# Exploring a nanobody interface with chorismate mutase

Our target is a chorismate mutase from Pseudomonadota: MTATPHPLPLCTSLDEVRQHIDRIDCQLVALIAERGGYVAQAAGFKRSADDVAAPQRVAQVLDKVRTLAQQQGASPEVVEAVWRAMIEAFIREEHAQWQAQGSQA

Our starting binder is this nanobody: EVQLVESGGGLVQAGESLRLSCAASGSSISEYIVGWYRQPPGKQREGVAAIFTDDGTVYAESVKGRFAISKANAKNTVYLQMNSLRPEDTAVYYCKVESLLAAYWGQGTQVTVSS

A model of the two together, with the target as the first chain:
Amino acid sequence: MTATPHPLPLCTSLDEVRQHIDRIDCQLVALIAERGGYVAQAAGFKRSADDVAAPQRVAQVLDKVRTLAQQQGASPEVVEAVWRAMIEAFIREEHAQWQAQGSQA
Amino acid sequence: EVQLVESGGGLVQAGESLRLSCAASGSSISEYIVGWYRQPPGKQREGVAAIFTDDGTVYAESVKGRFAISKANAKNTVYLQMNSLRPEDTAVYYCKVESLLAAYWGQGTQVTVSS
């Protein structure tokens, strides 16, 4: 299975490669922060602890990001591994909300 | 599939203690986030405490300092020690195990705290 490759400029040094990765990491952190803001809002709507829907939603998200990876020329396996780790981190942060200010409206 | 059986609920007076147990079968609880939830009369179910796969814990603010979650992996059992109980702690208490793609609930155990 082949994904559509992204055309990238050819780097001439390891330092140049690292500068591009650093630039991209800044963009990724900003997007993760925005995603986290919406995850926090979603926690406010989960007043009933009906978890059957939550595992189904996680499965849907993983399917979507694998499809997006294919469309964008990224490895679906790499993207899924990243999303699994990110979603696990957000679930833990959601539980930590229990300690901060008590229940949410 | 994981099956969960809660026990240890009952009627107690304000200020007393109870210990809830949740015995799991079908898989090791070491693979899951394990939590306690409660549903007060006429209200939605709410989170009380959780213990993560690395043994880190979190508590709802209303119970912090009074309740303690723990687990015994060898017994595949999780516990909730509830001290200094108050009438507002009256609820059906549920245990839950969860991973990224699965969640299982117990049947619940009633805790009633009279003044």

The site is largely helical, taking in the target's Val58 and Ala59 and a stretch from Arg84 to Gln99, with a loop alongside that carries Arg47, Ala49 and Asp51. The nanobody meets it with CDR2, CDR3 and part of its framework. We number each chain sequentially, without an antibody numbering scheme.

Every structure and binding effect we discuss is computed, and none is measured. Each design makes one substitution in the current lead, the best binder so far, and is compared with it. We begin with the starting nanobody in that role.

## L100R

We first put arginine in place of Leu100, a CDR3 residue that nestles against the target's Val58, Arg84, Ile87 and Glu88. Predicted affinity decreases sharply. The complex has no reliable arrangement, so we cannot assign new contacts. A long, charged side chain probably fits poorly beside valine and isoleucine, even with Glu88 nearby.

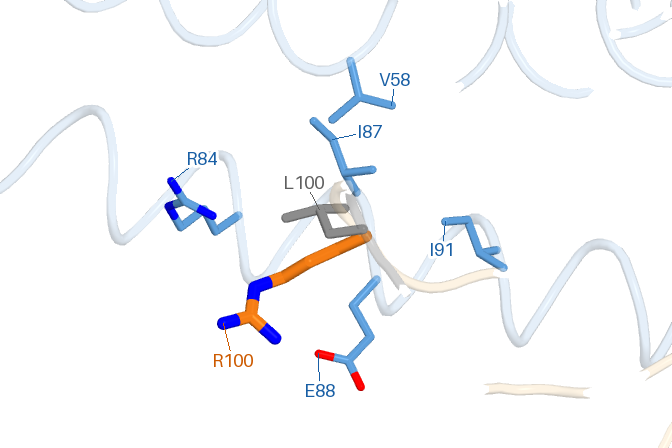
L100R, with the old side chain in gray, the new one in orange, and target Val58, Arg84, Ile87, Glu88 and Ile91 in blue. Here and below, any dashes link polar atoms that lie close in one sampled model; the text follows the consensus of the predictions, so the two can differ.

## L100F

Now the same leucine, with its contacts around target Val58 and Ile87, becomes phenylalanine. The result is a large predicted loss, with the binder's placement uncertain. Phenylalanine is hydrophobic too, so shape appears to matter: a broad, rigid ring may not fit where leucine does.

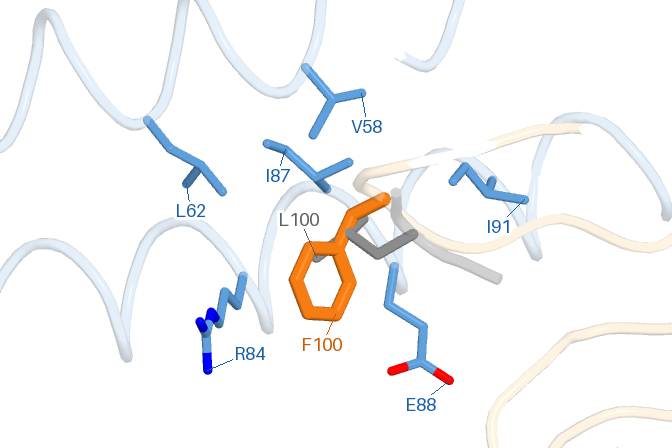
L100F with target Val58, Leu62, Arg84, Ile87, Glu88 and Ile91.

## L100N

Asparagine offers roughly leucine's outline to that same patch, but ends in a polar amide. Predicted affinity is much lower, and no dependable binding geometry emerges. An amide would likely give up water here without finding good hydrogen-bond partners.

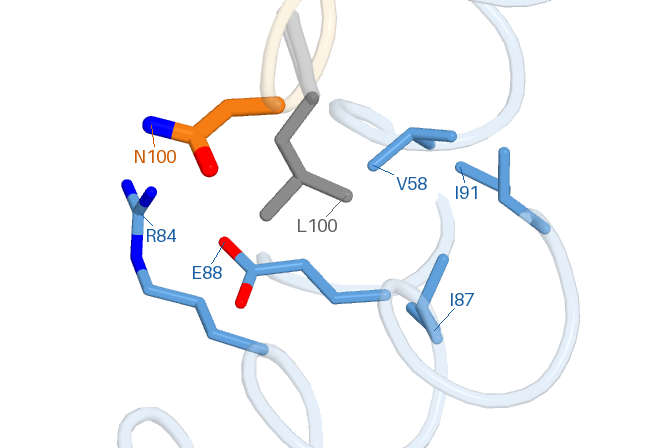
L100N, laid onto the earlier design's pose, with target Val58, Arg84, Ile87, Glu88 and Ile91.

## D54T

Over in CDR2, the binder's Asp54 forms a salt bridge with target Arg92, and we exchange it for threonine. Predicted affinity decreases. The modelled position is too uncertain to show new contacts, but a neutral hydroxyl cannot replace the charge pairing, which plausibly explains the loss.

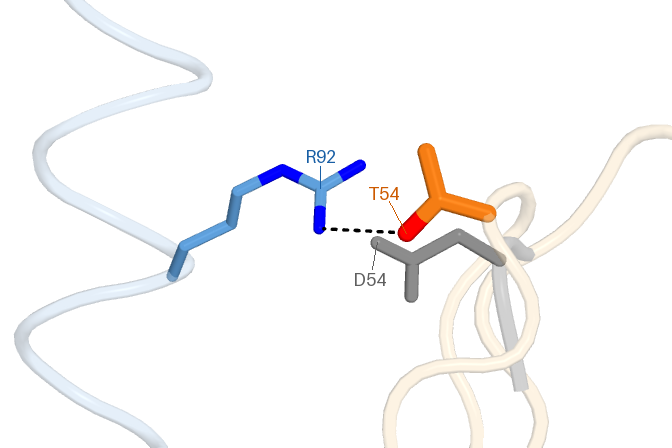
D54T with target Arg92.

## L101I

Back in CDR3, Leu101 rests on the target's Val58 and Ala59. Here it becomes its isomer, isoleucine. We get a predicted loss, and the complex is poorly defined. Branching nearer the backbone may alter the fit against the helix or the shape of the binder's loop.

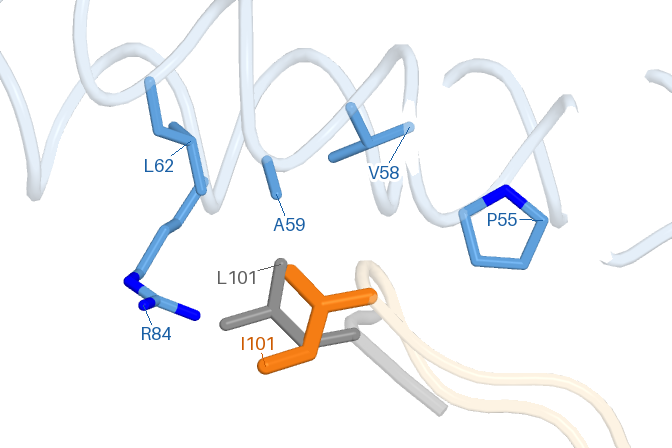
L101I with target Pro55, Val58, Ala59, Leu62 and Arg84.

## E98I

The binder's Glu98, also in CDR3, hydrogen-bonds to target His95. With isoleucine in its place, predicted affinity is lower. We have no trustworthy structure to inspect, but a purely hydrocarbon side chain may be unsuited to these partly polar surroundings.

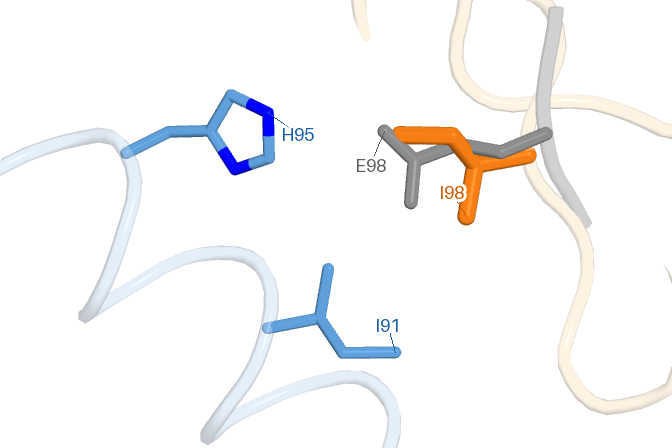
E98I with target Ile91 and His95.

## V58F

Both chains have a Val58. The binder's, in CDR2, lies against target His95, Trp98 and Gln99, and this design makes it phenylalanine. Predicted affinity is essentially unchanged. The ring contacts Arg92, His95 and Ala96 instead, while the binder's Glu98 loses its hydrogen bond to His95. The design seems to trade one set of contacts for a comparable one, and we keep valine.

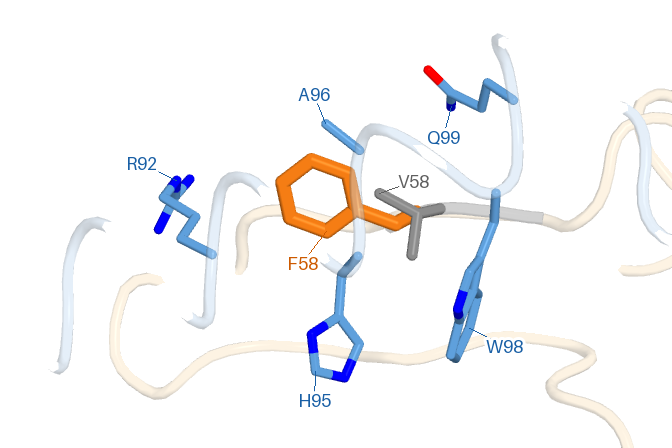
V58F in the binder, with target Arg92, His95, Ala96, Trp98 and Gln99.

## L101V

Next we shorten Leu101, the binder's contact with target Val58 and Ala59, to valine. Predicted affinity decreases, and the binding mode is unresolved. Valine branches early, as isoleucine does, and may also lack the reach to cover this surface.

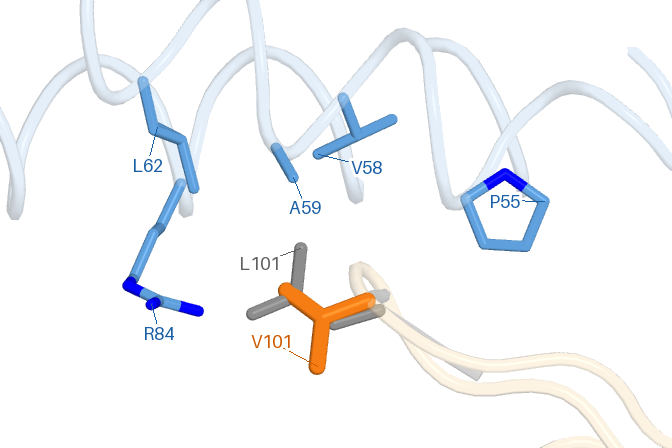
L101V with target Pro55, Val58, Ala59, Leu62 and Arg84.

## L100A

What if Leu100, seated among target Val58, Arg84, Ile87 and Glu88, is trimmed to alanine? This gives a predicted loss, though a smaller one than arginine, phenylalanine or asparagine gives. The placement is again doubtful. Perhaps leaving the space empty costs less than filling it with the wrong shape or polarity.

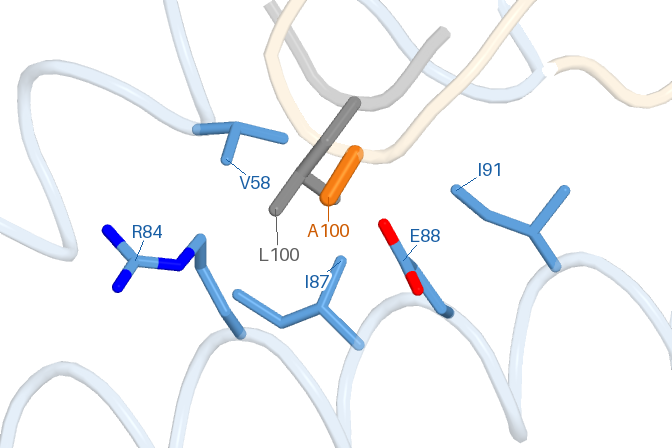
L100A with target Val58, Arg84, Ile87, Glu88 and Ile91.

## L101Y

Tyrosine brings a ring and a hydroxyl to the spot where Leu101 meets target Val58 and Ala59. Predicted affinity is lower, with no convincing arrangement of the two proteins. The extra bulk may be hard to accommodate against this helix.

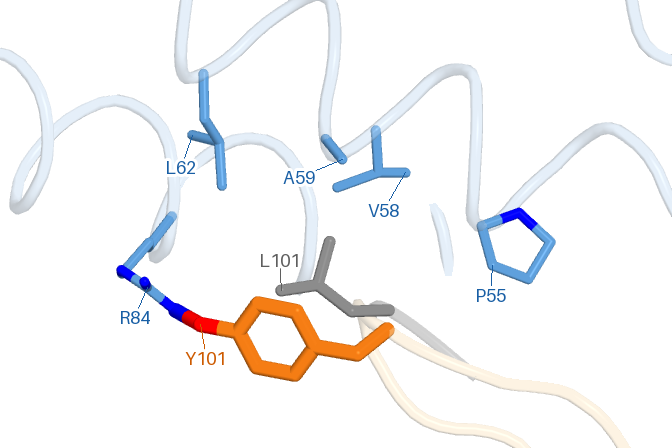
L101Y with target Pro55, Val58, Ala59, Leu62 and Arg84.

## E98H

We return to Glu98, the hydrogen-bond partner of target His95, and substitute histidine. There is no appreciable change in predicted affinity. The new side chain only grazes target Ile91, and the hydrogen bond is gone. That bond therefore looks dispensable, and histidine's polarity may be why it is tolerated where isoleucine is not. Glutamate stays in the current lead.

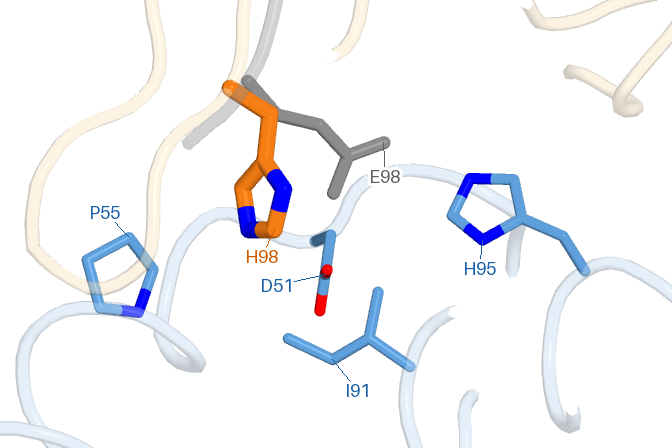
E98H with target Asp51, Pro55, Ile91 and His95.

## L101N

Here asparagine replaces Leu101 against the target's nonpolar Val58 and Ala59. The design shows a predicted loss, and its contacts cannot be read with confidence. Those target side chains offer an amide no hydrogen bonds. Taken together, the substitutions at 101 suggest a need for both leucine's shape and its hydrophobicity.

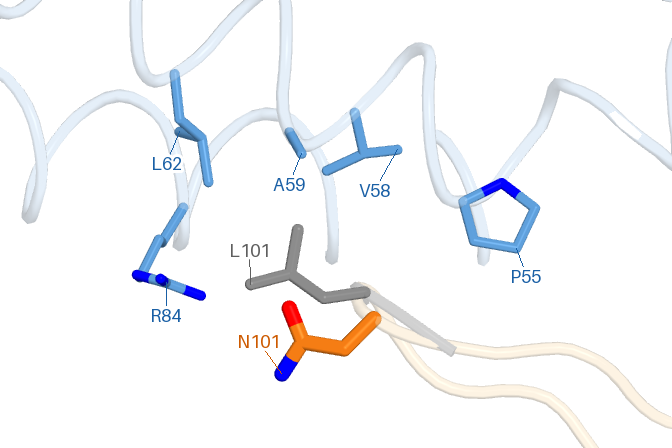
L101N with target Pro55, Val58, Ala59, Leu62 and Arg84.

## Y59W

Tyr59 in the binder's CDR2 makes only glancing contact with target Trp98 and Gln99. We enlarge it to tryptophan, and predicted affinity holds steady. The bigger ring brushes the same residues just as lightly, so it apparently adds little useful surface. We leave this substitution behind.

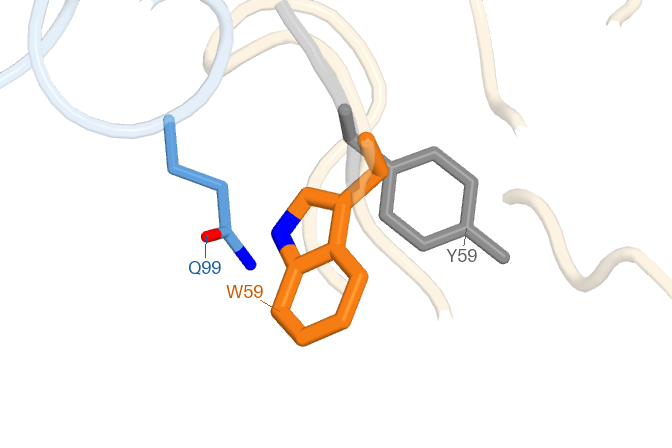
Y59W with target Gln99.

## F52H

Phe52, another CDR2 residue, leans on target Arg92 and His95. When it becomes histidine, predicted affinity stays about level. Histidine keeps that packing and hydrogen-bonds to both residues. Elsewhere, the binder's Ala103 gains contact with target Pro55, and its Glu98 loses the bond to His95. These changes may cancel, or the new bonds may merely replace bonds to water. The current lead retains phenylalanine.

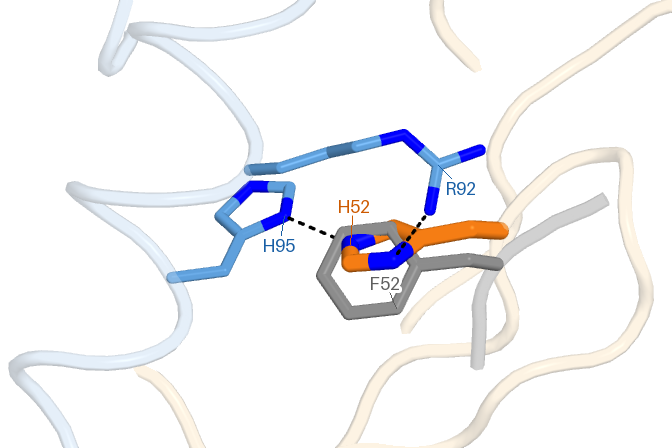
F52H with target Arg92 and His95.

## Y59I

This time Tyr59, on the fringe of target Trp98 and Gln99, becomes isoleucine. Predicted affinity increases, and this design becomes the current lead. Isoleucine has only the same faint contacts, so they do not explain the gain. An effect on the binder's local backbone is possible, but that is conjecture.

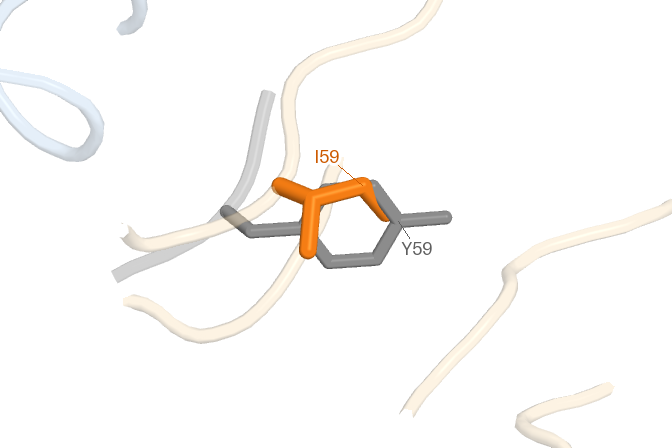
Y59I, with no target residue near enough to be drawn.

## E98R

With Ile59 in place, we reverse the charge of Glu98, which hydrogen-bonds to target His95, by making it arginine. The outcome is a large predicted gain, and we carry the substitution forward.

Arg98 forms a salt bridge with target Asp51, hydrogen-bonds to the backbone of Ala53, and lies against Asp51, Pro55 and Ile91. The framework also engages target Ala49 in new ways, through packing by Tyr37 and a backbone-to-backbone hydrogen bond from Arg45. Arginine probably has both the length and the charge to secure this target loop, a combination that glutamate, histidine and isoleucine lack.

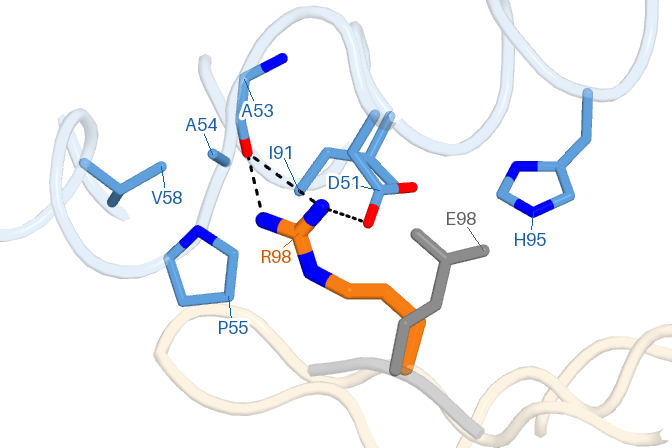
E98R with target Asp51, Ala53, Ala54, Pro55, Val58, Ile91 and His95.

## The resulting nanobody

The best design overall is Y59I/E98R: EVQLVESGGGLVQAGESLRLSCAASGSSISEYIVGWYRQPPGKQREGVAAIFTDDGTVIAESVKGRFAISKANAKNTVYLQMNSLRPEDTAVYYCKVRSLLAAYWGQGTQVTVSS

Its predicted affinity is much higher than that of the starting nanobody, although the modelled interface carries only moderate confidence.

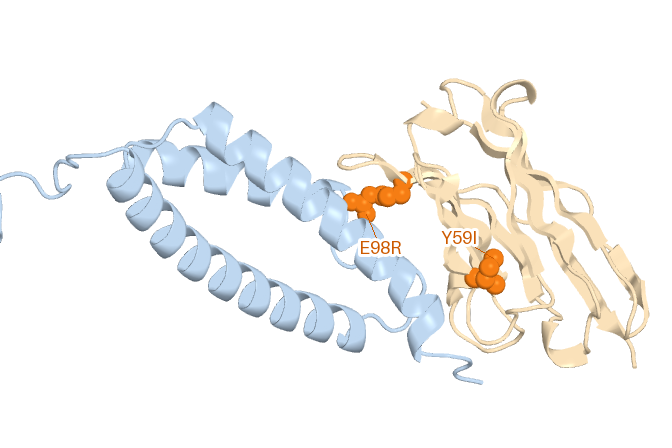
The whole final complex, with the target in pale blue, the binder in pale orange, and the side chains changed from the start as orange spheres.

## What this target wants from a binder

In CDR3, the predictions favor leucine at both 100 and 101, covering the target's Val58, Ala59 and Ile87. Every replacement tried lowers predicted affinity, so avoid rings, polar groups and shorter side chains at either position, and even isoleucine at 101.

They also favor complementary charges. Arginine at binder position 98 joins Lys96 in pairing with target Asp51, and gives the largest predicted gain, whereas isoleucine there is unfavorable. Aspartate at 54 pairs with target Arg92 and is preferred to threonine.

The rest of CDR2 looks more forgiving. Around target His95, position 52 accepts phenylalanine or histidine, and position 58 accepts valine or phenylalanine, so extra hydrogen bonds or bulk need not raise predicted affinity. At 59, the predictions favor isoleucine over tyrosine or tryptophan, for reasons the contacts leave open. Framework contacts with target Arg47, Ala49 and Trp98 complete the modelled interface, though no design here tests them directly.